The target is the Replication factor-A protein 1 N-terminal domain-containing protein of Asparagus officinalis.

Target sequence: MSFDVVGIVITVKSIFSNPTSKRRKVIIVNKEFDQLLVTLRGDLAEIEGASLKILKDTKPVVALLSVIGRNYLGEFQLSTKSSTLVLMNPEIP

Starting nanobody, numbered sequentially along the chain: QVQLVESGGGLVQAGGSLRLSCTASGYKGDFQLKAWYRQAPGKERELVAAIDNNRKKGYADSVKGRFTISRDNTKNTVSLQMDSLKPEDTAVYYCNAFNLYVLSSSGNRFWGQGTQVTVSS

The predicted pose of the binder on its target:
Amino acid sequence: MSFDVVGIVITVKSIFSNPTSKRRKVIIVNKEFDQLLVTLRGDLAEIEGASLKILKDTKPVVALLSVIGRNYLGEFQLSTKSSTLVLMNPEIP
Amino acid sequence: QVQLVESGGGLVQAGGSLRLSCTASGYKGDFQLKAWYRQAPGKERELVAAIDNNRKKGYADSVKGRFTISRDNTKNTVSLQMDSLKPEDTAVYYCNAFNLYVLSSSGNRFWGQGTQVTVSS
């Protein structure tokens, strides 16, 4: 099931990287104060994820467009796909 | 079409300074994030510094206290002031920007061609 999410970044984990896989876990807080675990994959993990990590203490707002949600071990988790867009500090009315 | 052009690279002795500049064209609005990356021979590309559209800044630990990122939105530029340079800073430096309103085949990311920085001991 595909979702668009907006929230404040509170945690950015170190990247996991090998020749065939790159991923990075991020925790965001939405306007309802839910903490959402999002796994960034591929270039999003390496590029956008690195920027989020060094900017984390500034509490950046991110919009994640077209992420996949699933329940895993009783927890709802989000993951990016190849079409996912990550937008920093978007101007949302 | 969005184009990023770096300048200011060159050869400098250890302890010296350089100022890199990156100018964007082909889009009149602000980018949400601008950053500098670097890549040394045989190493992976690494993020050096980033500045968001609220002028909040972040730095890699290896450059904190020595490098300063800044942006001038009226000239659509981002700069990297590099002080107290070390041989370990030798790399090709790349400008990177994100643009919400212009998408390419690489998504909303744009890269410059790079500028060489060489720090001699």

All structures here are predicted, and the binding outcomes are computed from them, not measured.

## Step 1: Two phenylalanines

Problem: What do D52F and G58F, both in CDR2, do to the starting nanobody?

Solution: The pair is predicted to be deleterious, and no reliable complex emerges. Phenylalanine cannot reproduce D52's hydrogen bond to target N89, and a ring at 58 may crowd target I54 and L55. Either could be responsible, and the start remains the working design.

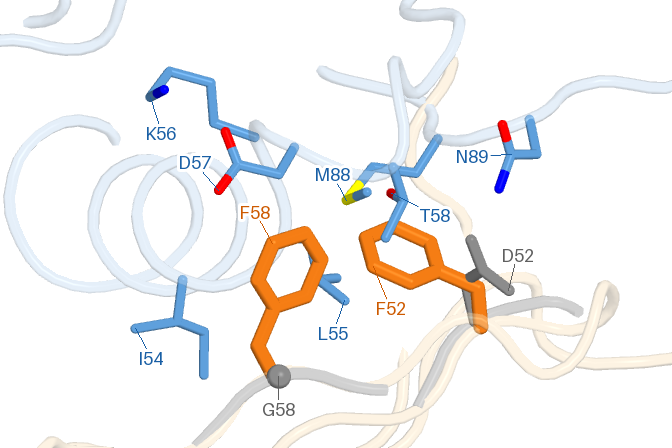
D52F and G58F overlaid on the earlier pose near target I54, L55 and N89, with old side chains gray, new ones orange and target residues blue. Only one of the repeated predictions is pictured each time, with dashes for its possible hydrogen bonds; only those that persist from model to model count as bonds in the text.

## Step 2: Valine at 109

Problem: How does R109V fare in CDR3?

Solution: It is predicted to be deleterious. R109 lies against target D43 and I47 and forms a salt bridge with target E48. With valine the binding mode is uncertain, plausibly because this acidic patch loses its positive partner.

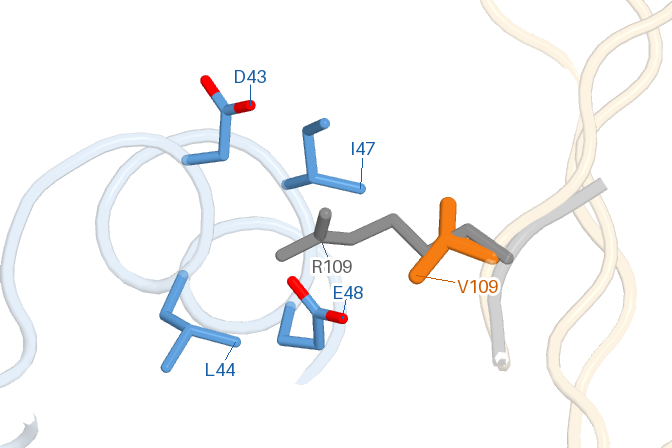
R109V beside target D43, I47 and E48.

## Step 3: Proline and valine

Problem: What if K57P in CDR2 accompanies R109V?

Solution: The prediction is again deleterious, with no dependable pose. K57 only grazes target L55 and T58. Proline may constrain the backbone, but R109V alone could account for the result.

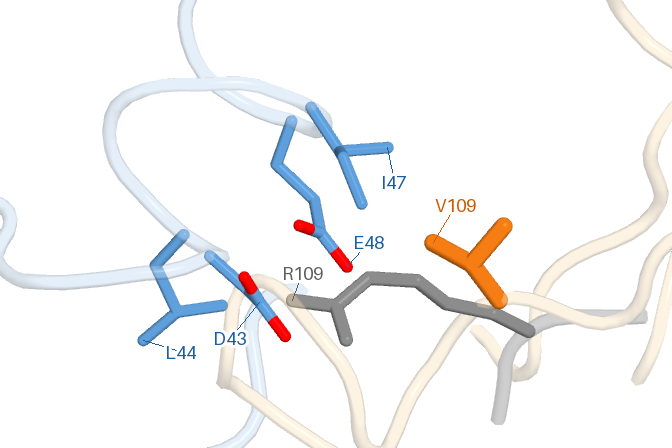
R109V overlaid on the earlier pose near target D43, I47 and E48.

## Step 4: An isomer and a charge reversal

Problem: What follows from L33I in CDR1 with K57E in CDR2?

Solution: Together they are predicted to be neutral and are not kept. I33 still meets target M88, which binder L100 now reaches too, and E57 skims target L55. That gain may offset the loss of binder L47's contact with target S51 and the hydrogen bonds from D52 and N53 to target N89.

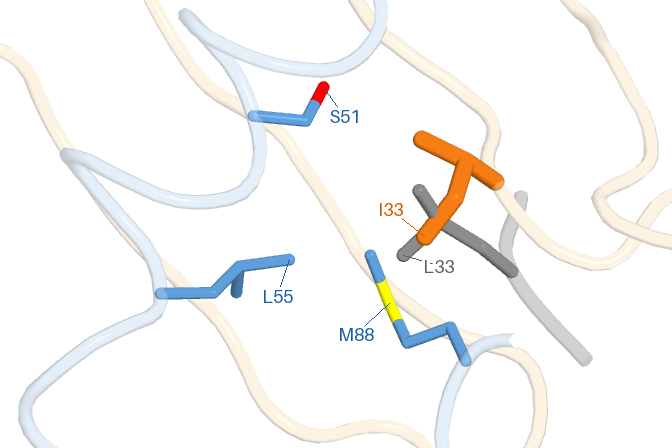
L33I among target S51, L55 and M88.

## Step 5: Tryptophan at 56

Problem: How does CDR2 respond to K56W?

Solution: A deleterious effect is predicted. Binder K56 rests against target T58, whereas the variant cannot be placed reliably. A rigid ring may fit poorly where a flexible chain lies.

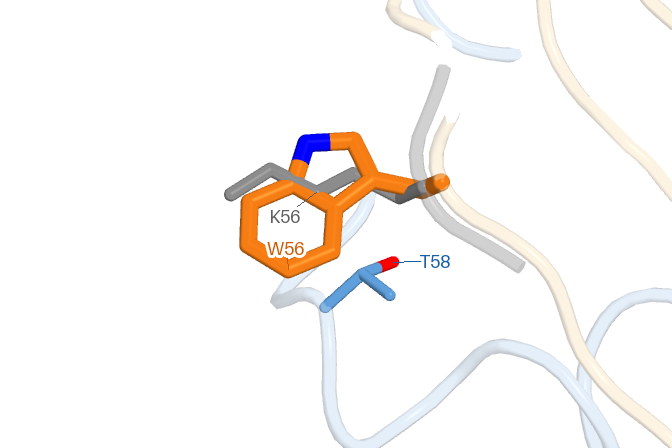
K56W next to target T58.

## Step 6: Leucine at 109

Problem: What should we expect from R109L?

Solution: It is predicted to be strongly deleterious, and the pose becomes uncertain. Leucine could in principle cover target I47, but it offers target E48 no compensating charge. The contacts do not explain why it fares worse than valine.

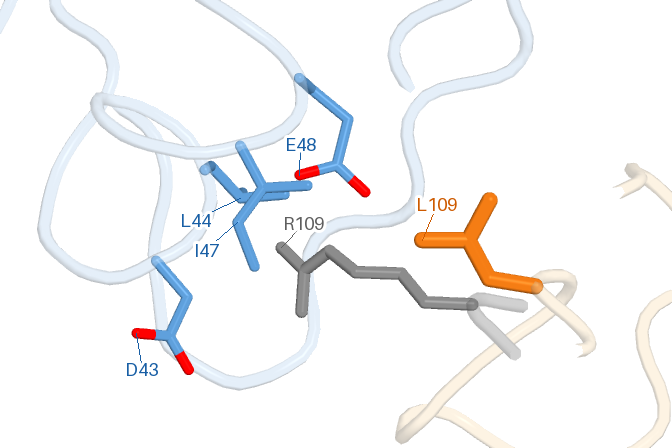
R109L beside target D43, I47 and E48.

## Step 7: Valine and arginine

Problem: What happens with L33V in CDR1 and G107R in CDR3?

Solution: The pair is predicted to be beneficial and enters the working design. The shorter V33 still touches target M88. Binder Q32 gains packing against target L87, and N53 a hydrogen bond to the target backbone at M88, although binder L47 leaves target S51. Neither residue at 107 makes a persistent contact here. Valine may let its neighbours settle closer, but neither substitution is tested alone.

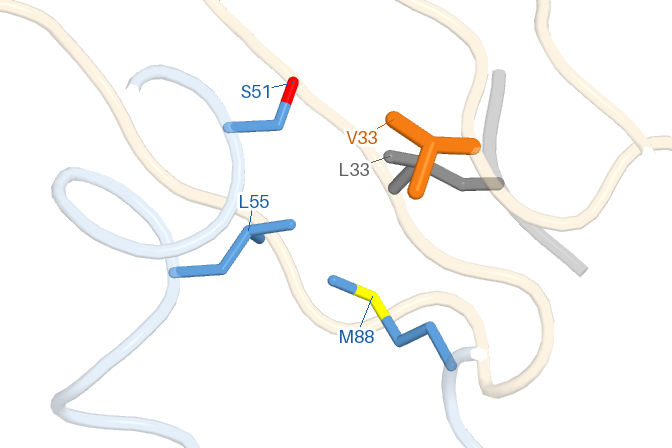
L33V among target S51, L55 and M88.

## Step 8: Leucine and tyrosine

Problem: How do N54L in CDR2 and S105Y in CDR3 fare?

Solution: They are predicted to be strongly beneficial, and both are carried forward. L54 preserves the contact with target N89. Y105 reaches target L85, where serine had no lasting partner. Covering that hydrophobic side chain with a ring is a plausible gain, though the credit belongs to the pair.

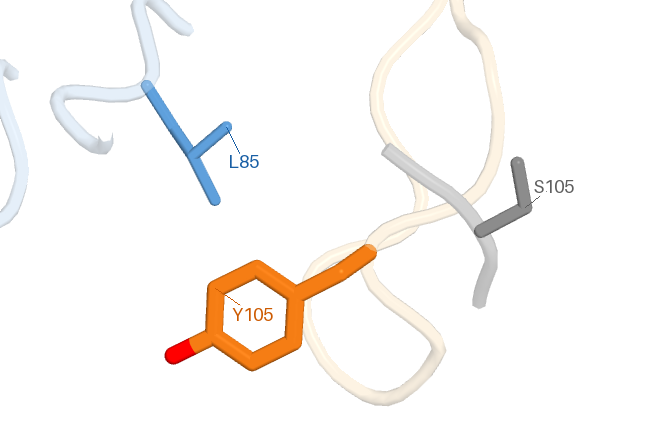
S105Y beside target L85.

## Step 9: Aspartate at 53

Problem: What does N53D do in CDR2?

Solution: The predicted effect is strongly deleterious, with no trustworthy pose. N53 hydrogen-bonds to target N89 and the backbone of target M88. Aspartate has nearly the same shape, but adds a charge and lacks the amide donor these bonds probably require.

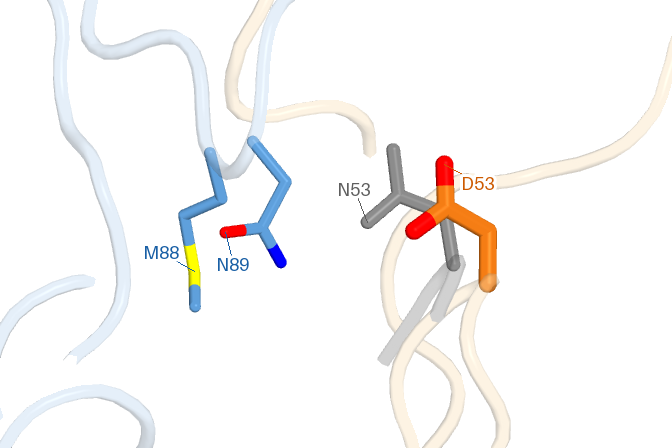
N53D overlaid on the earlier pose near target M88 and N89.

## Step 10: Adjacent CDR2 positions

Problem: What comes of combining G58R and Y59W?

Solution: This combination is predicted to be strongly deleterious. G58 skims target I54 and L55, and Y59 skims that same I54. The variant finds no convincing placement, suggesting that light contact need not mean spare room.

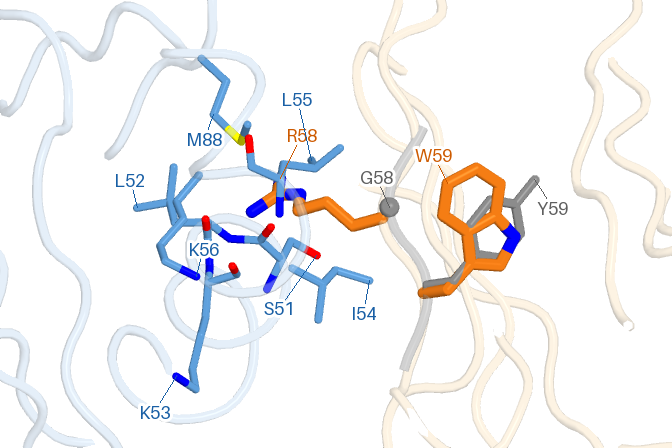
G58R and Y59W overlaid on the earlier pose near target K53, I54 and L55.

## Step 11: Tyrosine at 58

Problem: And G58Y on its own?

Solution: It too is predicted to be strongly deleterious, leaving the pose unresolved. This isolates position 58: glycine probably allows a close approach to target I54 and L55, or a backbone shape that larger residues disfavor.

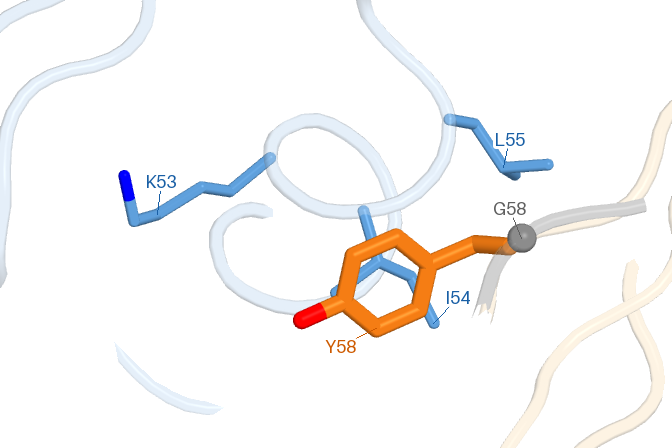
G58Y overlaid on the earlier pose near target K53, I54 and L55.

## Step 12: Lysine at 98

Problem: How does CDR3 take F98K?

Solution: The prediction is strongly deleterious. F98 lies across target I47, E48 and S51, of which lysine retains only E48. Binder N53 also loses its bond to target M88, and L100 leaves target L85 and L87. Despite the nearby acid, this site appears to need hydrophobic bulk.

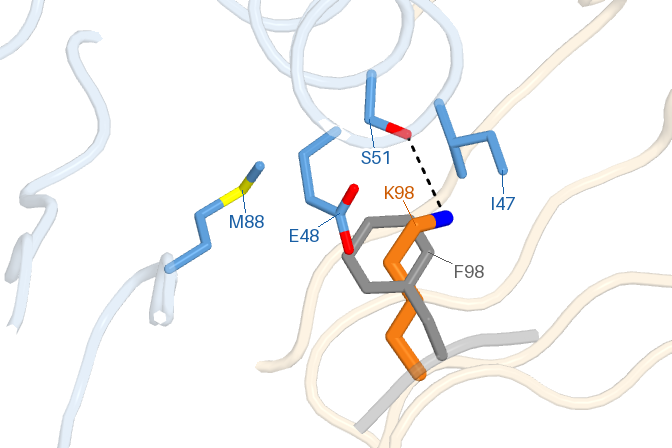
F98K near target I47, E48 and S51.

## Step 13: Phenylalanine and alanine

Problem: What do L54F and K56A do together in CDR2?

Solution: They are predicted to be strongly deleterious and yield no reliable complex. The ring may fit poorly where L54 meets target N89, or alanine may fall short of target T58. The two effects cannot be separated.

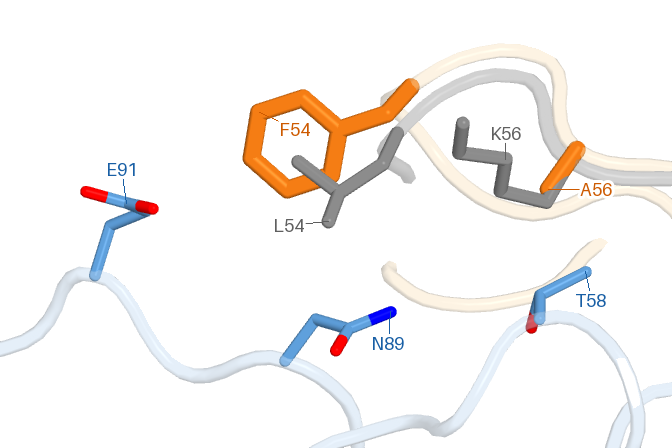
K56A and L54F near target T58, N89 and E91.

## Step 14: Valine at 100

Problem: What is the effect of L100V in CDR3?

Solution: Predicted to be strongly beneficial, it joins the working design. Valine keeps leucine's contacts with target L85 and L87, and binder V102 now reaches L87 too. The shorter side chain may let the loop sit more snugly on this hydrophobic strand.

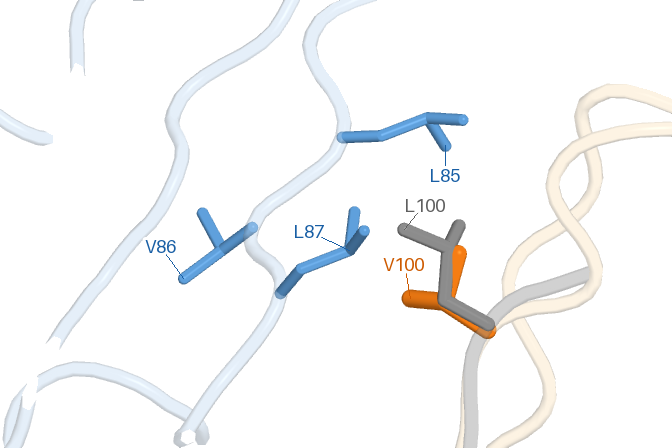
L100V beside target L85, V86 and L87.

## Step 15: Leucine at 98

Problem: Where does F98L leave the design?

Solution: It is predicted to be neutral, so F98 stays. Leucine holds target I47 and E48 but not S51, while binder Q32 and R107 lose packing against target L87 and L85, respectively. Hydrophobic character seems to matter more than aromaticity.

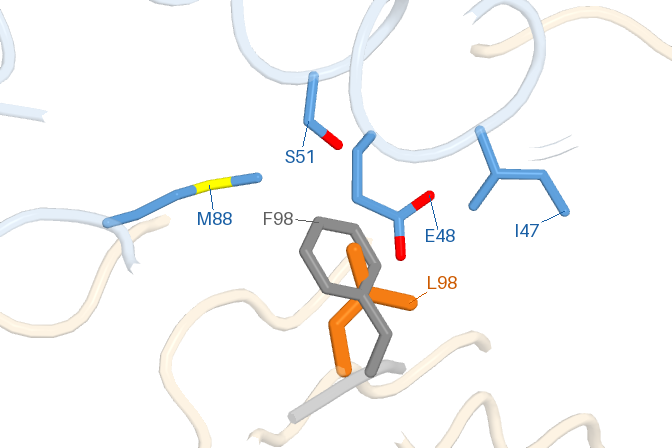
F98L near target I47, E48 and S51.

## Step 16: Aspartate and serine

Problem: What results from G58D in CDR2 with R109S in CDR3?

Solution: A strongly deleterious effect is predicted. D58 gains a salt bridge to target K53, but S109 loses those to target D43 and E48 and only brushes I47. Binder Q32 also lets go of target V86, L87 and M88. Either substitution could cost more than the new bridge provides.

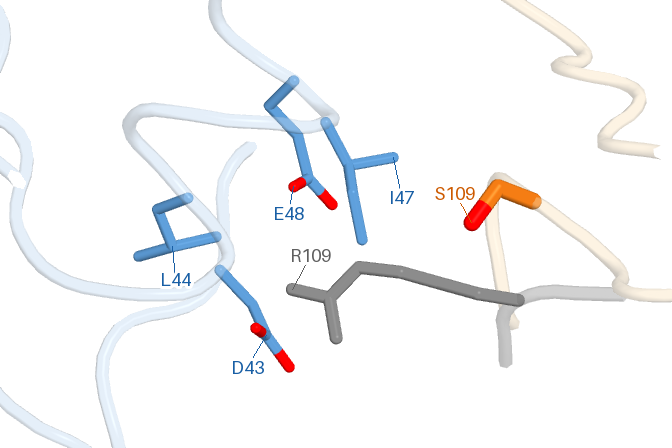
R109S beside target D43, I47 and E48.

## Step 17: Arginine at 56

Problem: How does K56R compare with the working design?

Solution: The exchange is predicted to be neutral and is not adopted. Arginine keeps the packing against target T58 and adds a hydrogen bond to its backbone, while framework R45 loses a salt bridge to target E46. Either long, flexible cation seems to serve.

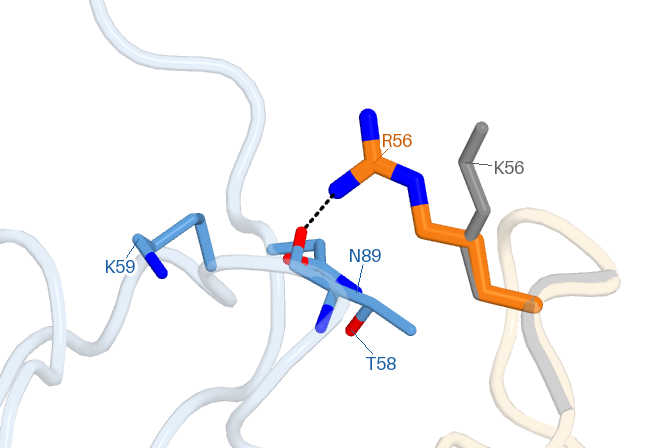
K56R near target T58, K59 and N89.

## Step 18: Asparagine at 109

Problem: What about R109N?

Solution: It is predicted to be neutral, and R109 stays. N109 touches only target I47, but binder R107 takes over the salt bridges to target D43 and E48, giving up target S82, T84 and L85. The acidic patch apparently accepts either arginine, an option missing in steps 2, 3 and 6, where 107 is glycine.

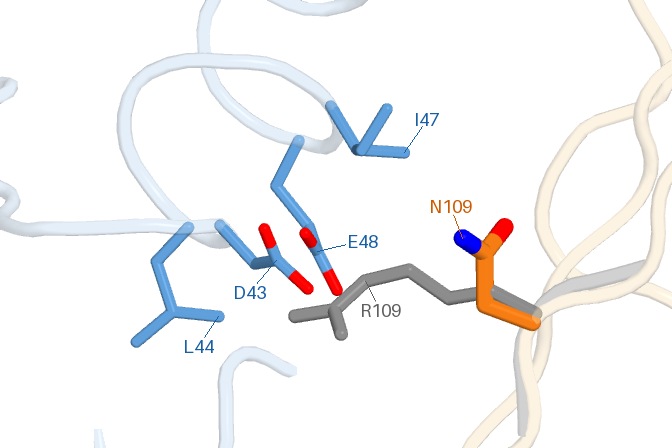
R109N beside target D43, I47 and E48.

## What the target wants

The best design carries L33V, N54L, L100V, S105Y and G107R. Together they are predicted to be strongly beneficial relative to the start, with a confidently modelled interface.

Final sequence: QVQLVESGGGLVQAGGSLRLSCTASGYKGDFQVKAWYRQAPGKERELVAAIDNLRKKGYADSVKGRFTISRDNTKNTVSLQMDSLKPEDTAVYYCNAFNVYVLSYSRNRFWGQGTQVTVSS

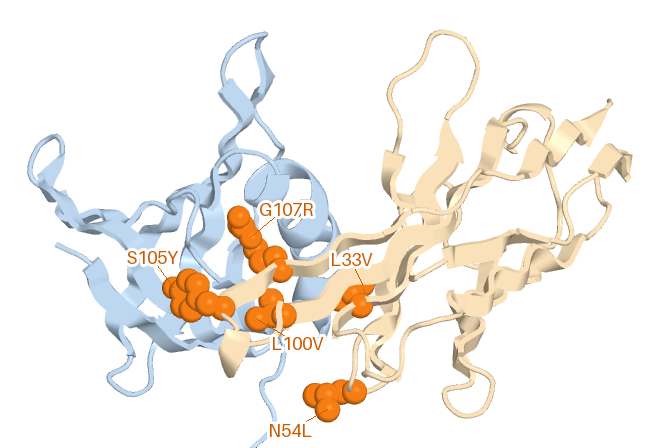
The final complex, with the target pale blue, the binder pale orange and side chains that differ from the start as orange spheres.

The predictions favor hydrophobic cover for the target strand from L85 to M88: compact valine at binder position 100, supported by V33, V102 and Y105. Binder Q32, D52 and N53 add hydrogen bonds along that strand and at target N89, where binder L54 also rests.

Along the target's helical surface, they favor phenylalanine or leucine at binder position 98, lysine or arginine at 56, glycine at 58, and an arginine at 109 or 107 to pair with target D43 and E48. They argue against bulk at 58, aspartate at 53, tryptophan at 56, lysine at 98, and leaving the acidic patch without a positive partner.